# Reshaping a minibinder against a rhodanese-like protein

The target is a rhodanese-like domain-containing protein from Fodinibius, possibly a single domain of it. The site combines nonpolar strand and helix residues with loops that offer charged side chains and exposed backbone. Two helices of a 77-residue minibinder lie across it.

Target sequence: MQRISATHLHDRMTSENRPVLINALSEEAFEAKRIPGSINITEHNLECATNVIPDKDQDIVVYCANADCDASPKLAEKLTEMGYNNVWDFEEGLAGWRSEGYRLTGTDVS

Starting binder: GGGEEEEEFEKKAALSALIRLMRKTKRLIPSKKKEISKKSLRFVYRQHKNLIEDQGLEENEELRKQLNEILKIIKSQ

This is the structural model for those sequences.
Amino acid sequence: MQRISATHLHDRMTSENRPVLINALSEEAFEAKRIPGSINITEHNLECATNVIPDKDQDIVVYCANADCDASPKLAEKLTEMGYNNVWDFEEGLAGWRSEGYRLTGTDVS
Amino acid sequence: GGGEEEEEFEKKAALSALIRLMRKTKRLIPSKKKEISKKSLRFVYRQHKNLIEDQGLEENEELRKQLNEILKIIKSQ
Repeated sequence: MQRISATHLHDRMTSENRPVLINALSEEAFEAKRIPGSINITEHNLECATNVIPDKDQDIVVYCANADCDASPKLAEKLTEMGYNNVWDFEEGLAGWRSEGYRLTGTDVS
Repeated sequence: GGGEEEEEFEKKAALSALIRLMRKTKRLIPSKKKEISKKSLRFVYRQHKNLIEDQGLEENEELRKQLNEILKIIKSQ
């Protein structure tokens, strides 16, 4: 499993190599608080992923709440099994992103 | 300032990535016409709409055009 830090993810999000960023939390949690530019995919709608991300060579980063959350590494494994060749886990998640001072968005973010 | 240039570069990177993603999705929809459900197309539409809004790109003409193309296909089913 490939891992990426918050600062490296932030650098990629501002570059020509911007990955597709997947929030693996529930729809309710996603709407409340997310990294801007995320899509929401969970094990319950995983079959729809191939329609949103049709290119199996697309760089993908998956995250959830923090380093103790296993939703993102599990989803990253499932995407790899589906044939996605460049899947990364941002295991620090929302907590790591906020710790670096980077912007979050959503209905609970003021 | 440097902060304003960084935000403009971030928006430009987001725009380029989103245009590429939506174009690839759009090209596959005609070839998967009988296999793609209305539910799946609505999911794609919502994800693309959220990406556009999160990046402040609602007024970009190319993105609006491509999003409307998906909506048109949904309505034709």

All structures and outcomes here are computed predictions, and none comes from an assay. Each mutant is made from the working design, the best binder so far, and compared with it.

## Alanine 13 to lysine, asparagine 50 to serine

Predicted binding is reduced. Lys13 forms a salt bridge with target Glu16 but gives up alanine's packing on target Thr14, while Ser50, like the asparagine, only grazes the target. Either change could be responsible, and both are dropped.

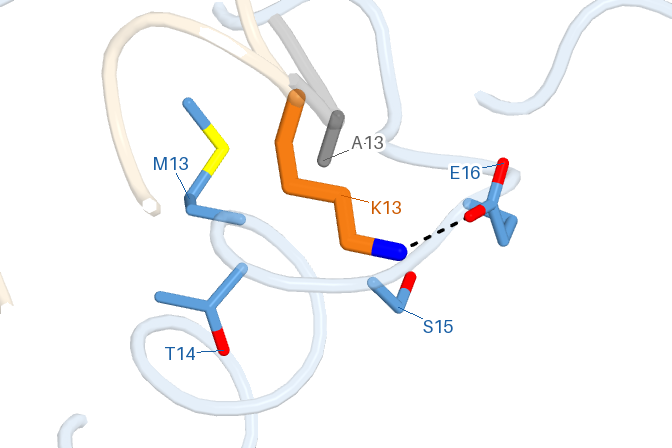
Alanine 13 to lysine near target Thr14, Ser15 and Glu16, with the old side chain gray, the new one orange and target residues blue. Each close-up shows one of several predicted models, with close polar atoms joined by dashes; some don't hold up in repeat predictions, and the text doesn't count them.

## Lysine 32 to arginine, aspartate 54 to arginine

The predicted loss is large, and the model cannot place the mutant reliably. Binder Lys32 is peripheral, but Asp54 pairs with target Arg34, packs on Pro36 and hydrogen-bonds to the Gly37 backbone. Charge reversal there is the likelier culprit, though this pair cannot establish it.

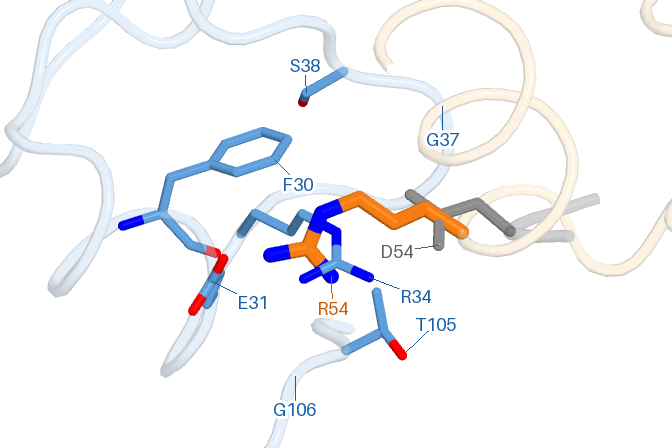
Aspartate 54 to arginine, laid onto the earlier pose near target Arg34 and Gly37.

## Glutamine 47 to isoleucine, leucine 51 to tryptophan

This mutant is inferior by the score. Ile47 still packs on target Ile39 and Val52 but cannot make glutamine's hydrogen bond to the Asn40 backbone. Trp51 adds packing on target Val20 and a bond to the Gly37 backbone, while binder Asp54 loses target Pro36. The added contacts apparently do not repay those losses.

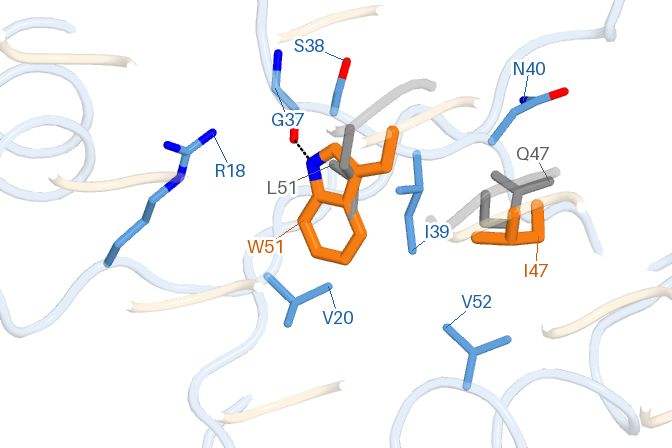
Leucine 51 to tryptophan and glutamine 47 to isoleucine, near target Val20, Gly37, Ile39 and Asn40.

## Glutamine 55 to leucine

Predicted binding is essentially unchanged. Leucine trades a hydrogen bond to target Arg18 for packing on Pro36 and Gly37, and binder Ser40 gains a bond to target Asn51. The exchange looks even, and glutamine stays.

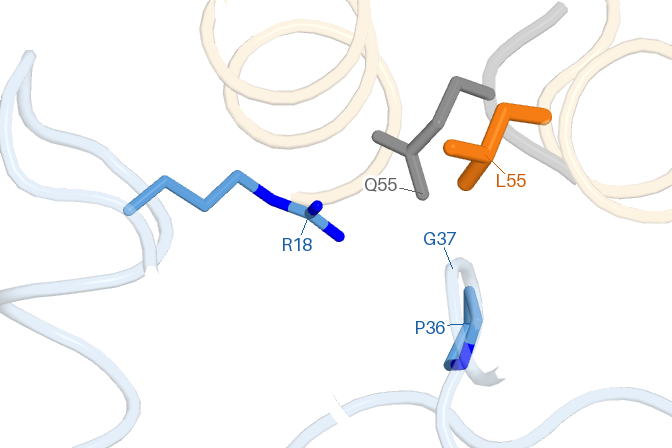
Glutamine 55 to leucine beside target Arg18, Pro36 and Gly37.

## Leucine 28 to valine, glutamine 55 to asparagine

The pair is predicted to be neutral. Both shorter side chains keep their roles: Val28 packs on target Pro54, and Asn55 hydrogen-bonds to target Arg18. Neither is adopted.

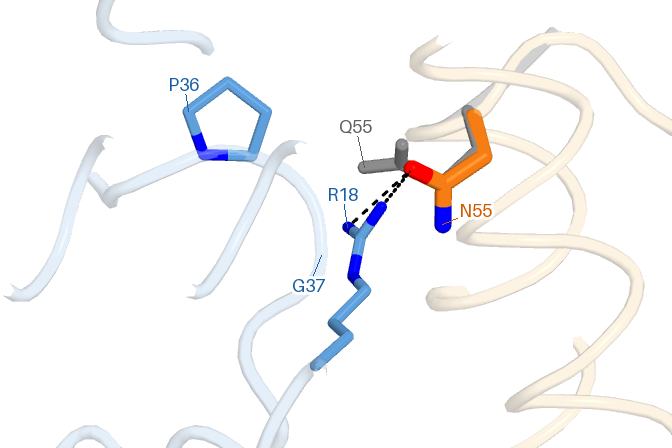
Glutamine 55 to asparagine near target Arg18, Pro36 and Gly37.

## Aspartate 54 to histidine

This mutant is much less likely to bind, by the model, and has no dependable pose. Histidine lacks the negative charge that pairs with target Arg34, and its ring may fit poorly against the Pro36 and Gly37 loop. Here the loss belongs to binder position 54 alone.

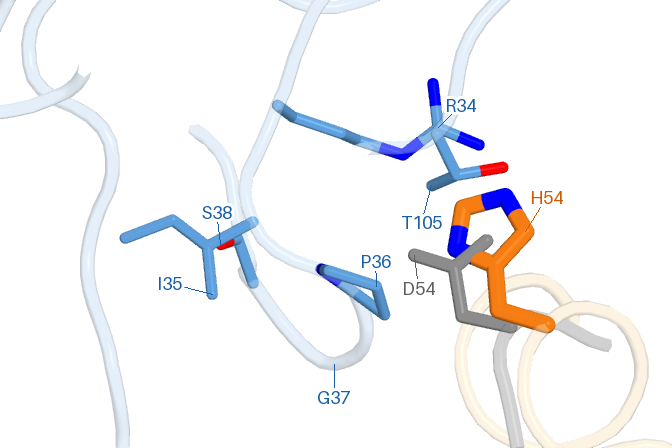
Aspartate 54 to histidine, superposed on the earlier pose beside target Arg34, Pro36 and Gly37.

## Threonine 25 to serine, serine 40 to glutamine

The score is about level. Both original residues merely brush the target, whereas Ser25 hydrogen-bonds to the target's Asn51 backbone and Gln40 packs on its Cys48. These extra contacts bring no net predicted benefit, so the working design stands.

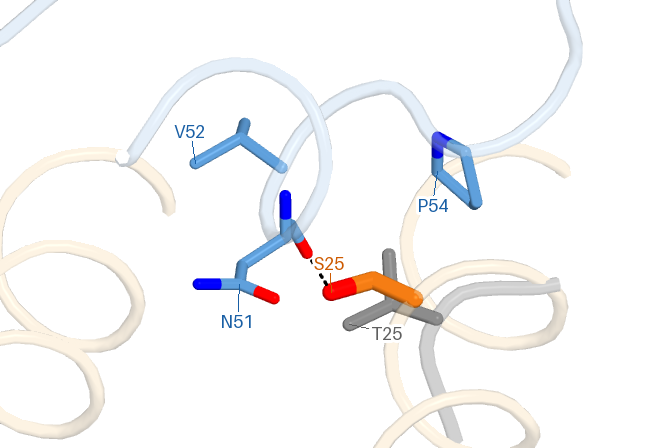
Threonine 25 to serine beside target Asn51, Val52 and Pro54.

## Leucine 21 to valine

Predicted binding is sharply reduced, and the placement becomes uncertain. Binder Leu21 packs on target Val20. Valine is shorter and, being branched near the backbone, less suited to a helix, so it may both leave a gap and weaken the binder's fold.

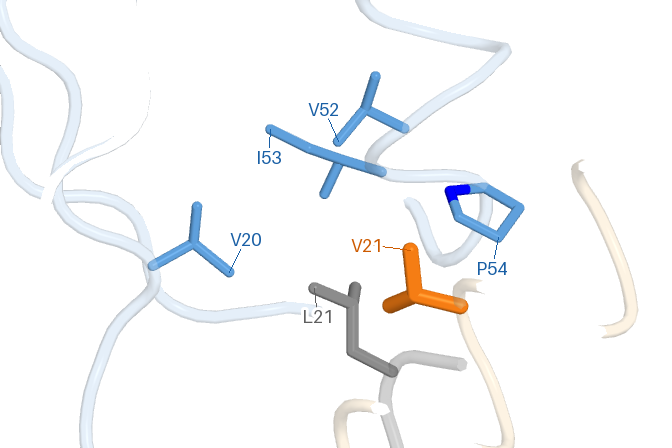
Leucine 21 to valine near target Val20, Val52 and Ile53.

## Alanine 14 to valine, leucine 28 to arginine

There is no clear predicted gain or loss. Val14 reaches target Thr14, and Arg28 keeps the packing on target Pro54 while bonding to its backbone. Position 28 seems to tolerate a polar side chain, but neither change is kept.

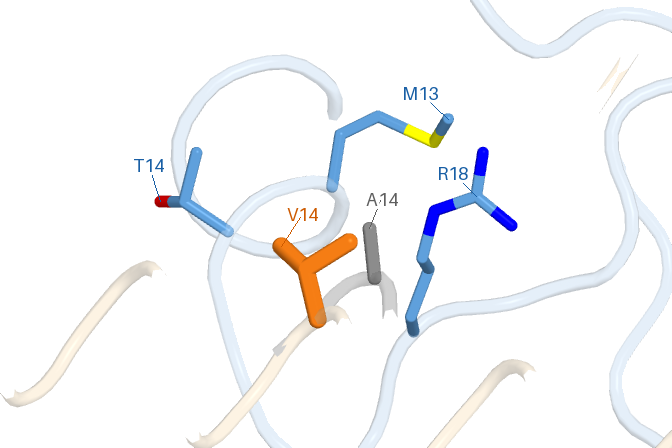
Alanine 14 to valine near target Met13, Thr14 and Arg18.

## Lysine 24 to arginine, isoleucine 36 to valine

Together these are predicted to be deleterious, and no convincing pose emerges. Binder Lys24 forms a salt bridge with target Asp55, while Ile36, in the binder's loop, skims target Asn51. Arginine preserves the charge and valine the nonpolar character, so shape may matter, though the contacts cannot say at which position.

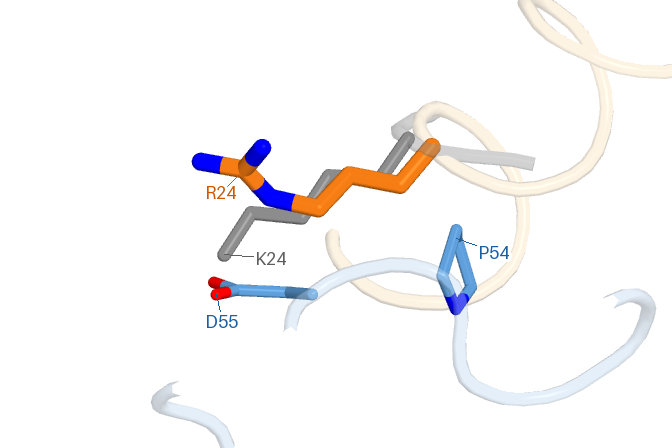
Lysine 24 to arginine beside target Pro54 and Asp55.

## Aspartate 54 to valine

The mutant is far inferior by the score, with no trustworthy placement. Valine can neither pair with target Arg34 nor hydrogen-bond through its side chain to Gly37. Since even this small residue fares badly, the missing carboxylate explains the losses at binder position 54 better than crowding does.

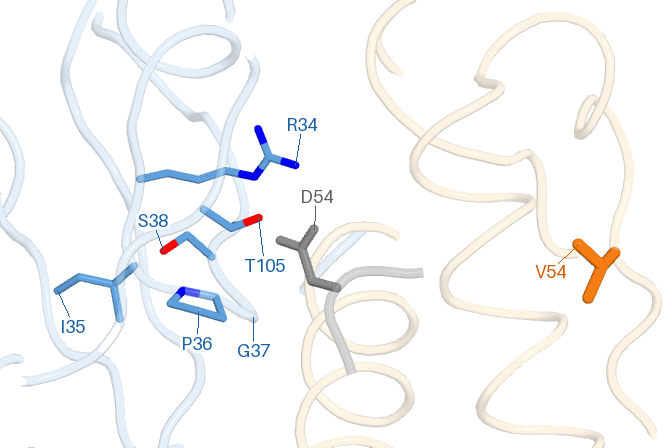
Aspartate 54 to valine, laid onto the earlier pose near target Arg34, Pro36 and Gly37.

## Isoleucine 36 to alanine

Predicted binding is reduced, again without a reliable pose. The faint contact with target Asn51 hardly explains this. Isoleucine's bulk may support the binder's own loop, which would also fit the loss in the mutant carrying valine here.

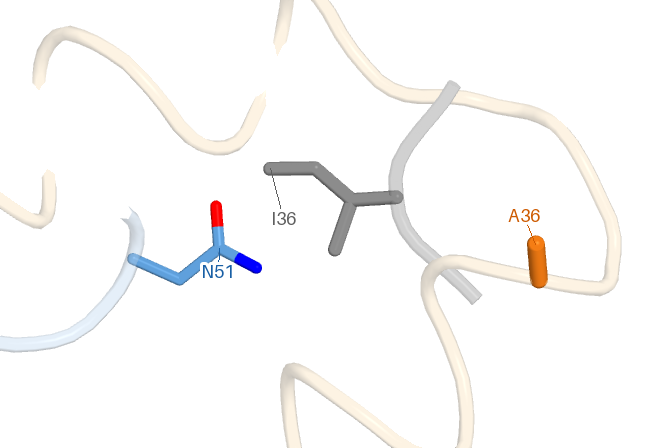
Isoleucine 36 to alanine, superposed on the earlier pose beside target Asn51.

## Arginine 20 to tyrosine, serine 40 to proline

The result is a predicted loss, and the pose is left in doubt. Binder Arg20 only brushes target Glu16, and Ser40 only Cys48 and Asn51, so little direct contact is at stake. Proline may distort the second helix, or tyrosine may forfeit a loose attraction to Glu16.

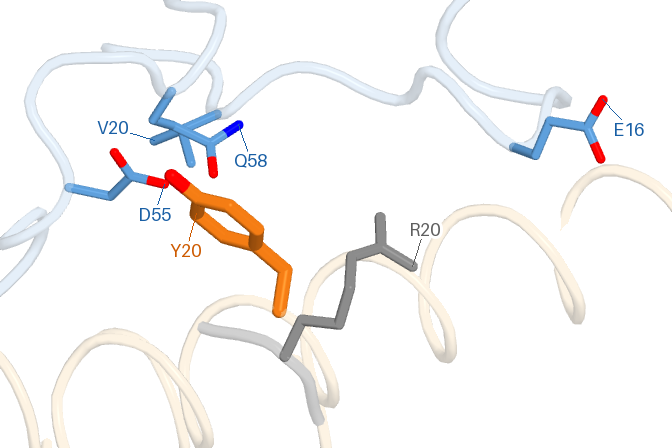
Arginine 20 to tyrosine, laid onto the earlier pose near target Glu16, Val20 and Asp55.

## Phenylalanine 43 to tryptophan

By the model, this mutant is less likely to bind, and its position is unresolved. Binder Phe43 nestles against target Ile41, Asn45, Cys48 and Val52. The larger indole ring probably overfills a space that suits phenylalanine.

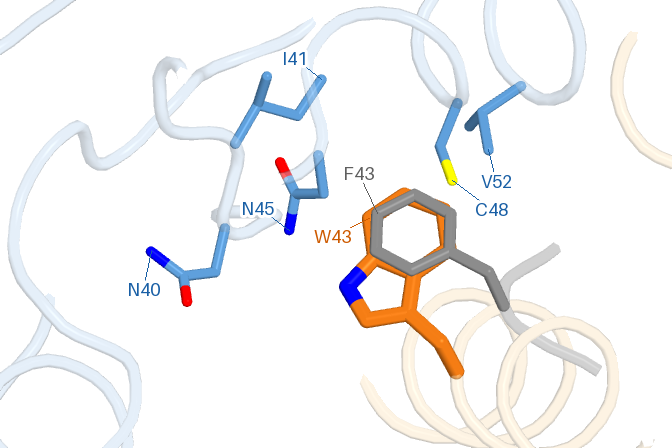
Phenylalanine 43 to tryptophan among target Ile41, Asn45, Cys48 and Val52.

## Alanine 17 to glutamate

The change is predicted to be deleterious and yields no firm pose. Binder Ala17 packs on target Arg18, so an acid might seem a natural partner. But nonpolar Val20 lies nearby too, and burying a charge there may cost more than any pairing returns.

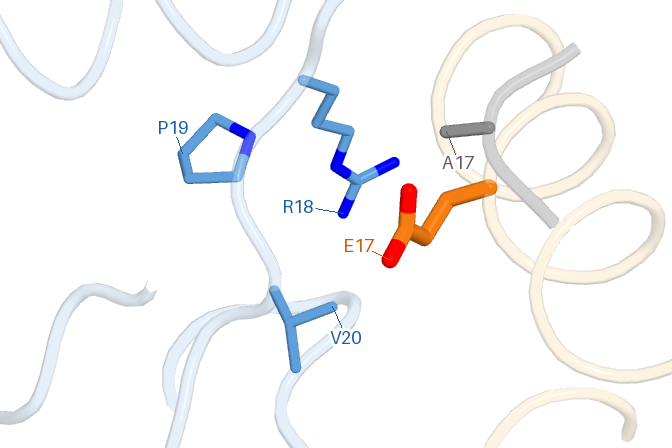
Alanine 17 to glutamate near target Arg18, Pro19 and Val20.

## Valine 44 to glutamine, aspartate 54 to glutamate

This pair is inferior by the score. Glu54 keeps aspartate's contacts with target Arg34, Pro36 and Gly37 and adds Thr105. Gln44 retains target Val52 but loses Asn51. Elsewhere, binder Lys24 gains a bond to target Gln58, while Ala13 and Gln47 lose packing on target Ser15 and Val52, respectively. Either change could have loosened the fit, and neither is kept.

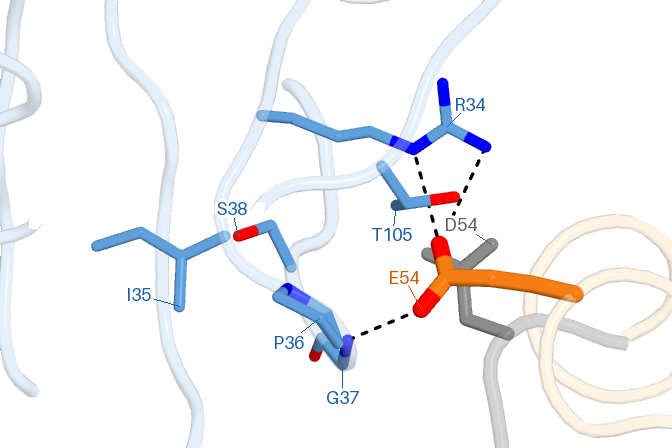
Aspartate 54 to glutamate beside target Arg34, Pro36, Gly37 and Thr105.

## Leucine 28 to histidine

Predicted binding is improved. Histidine keeps leucine's packing on target Pro54 and also packs on and hydrogen-bonds to Asn51, against which binder Ile36 now settles as well. Valine and arginine, in their neutral pairs, did not engage Asn51, so bridging both target residues may be the advantage. This mutant becomes the working design.

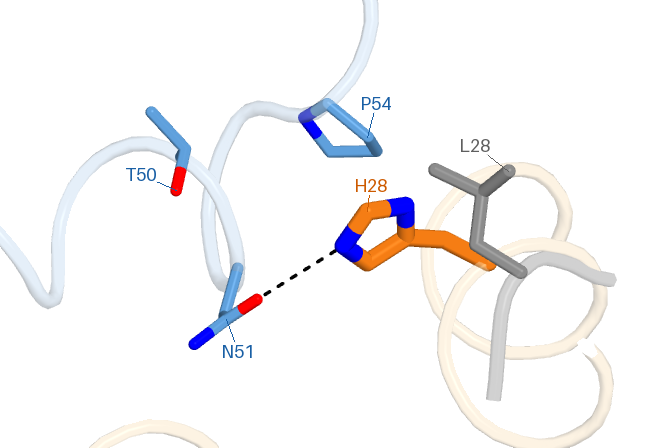
Leucine 28 to histidine beside target Thr50, Asn51 and Pro54.

## Alanine 17 to leucine, asparagine 50 to arginine

The predicted gain over the His28 design is large. Leu17 extends alanine's packing on target Arg18 to Val20, consistent with a spot that prefers nonpolar bulk to charge. Where asparagine hardly reached target Phe30, Arg50 packs on Phe30 and Arg34 and forms a salt bridge with Glu31, despite the like charge of Arg34.

Binder Glu10 and Ala13 also pick up target Arg18, and Asp54 packs on Gly37, although Glu10 leaves target Thr14 and Leu51 leaves Ile39. The credit cannot be divided between the two changes, and both are carried forward.

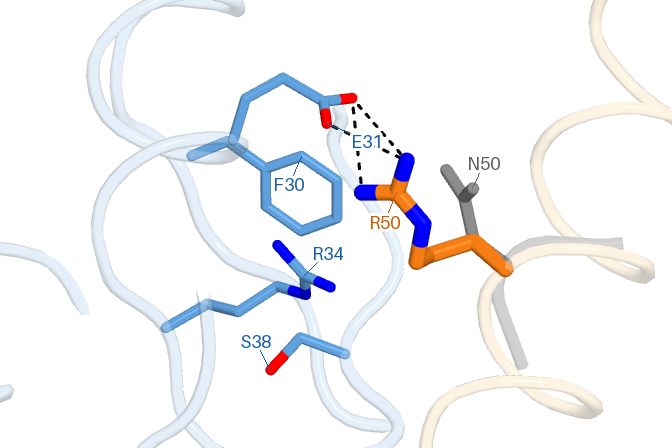
Asparagine 50 to arginine near target Phe30, Glu31 and Arg34.

## The final design

The best design carries Leu17, His28 and Arg50. It is far superior to the start by the score, and its interface is predicted with confidence.

Final binder: GGGEEEEEFEKKAALSLLIRLMRKTKRHIPSKKKEISKKSLRFVYRQHKRLIEDQGLEENEELRKQLNEILKIIKSQ

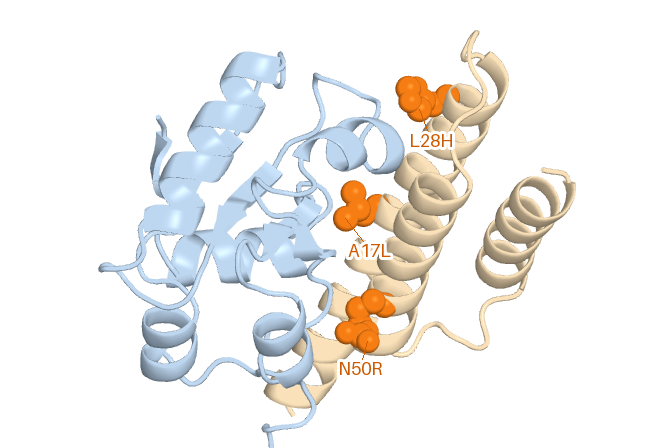
The whole final complex, with the target pale blue, the binder pale orange and the side chains that differ from the start as orange spheres.

## What this target wants from a binder

The predictions favor an acid at binder position 54, facing target Arg34 and the Gly37 backbone, with aspartate the best-supported choice. They favor well-fitted nonpolar side chains nearby: leucines at 17 and 21 against target Val20, and phenylalanine at 43 against Ile41, Cys48 and Val52. Histidine at 28 bridges target Asn51 and Pro54, and arginine at 50 reaches Phe30 and Glu31, though its benefit is seen only alongside Leu17.

Binder Lys24, paired with target Asp55, and Gln47, bonded to the Asn40 backbone, look worth keeping, although neither is changed alone. Position 55 is more forgiving. The predictions argue against removing the charge at 54, placing an acid at 17, enlarging Phe43, or trimming Leu21 or Ile36. An extra contact is no guarantee of a predicted gain, especially when it comes at the expense of an existing one.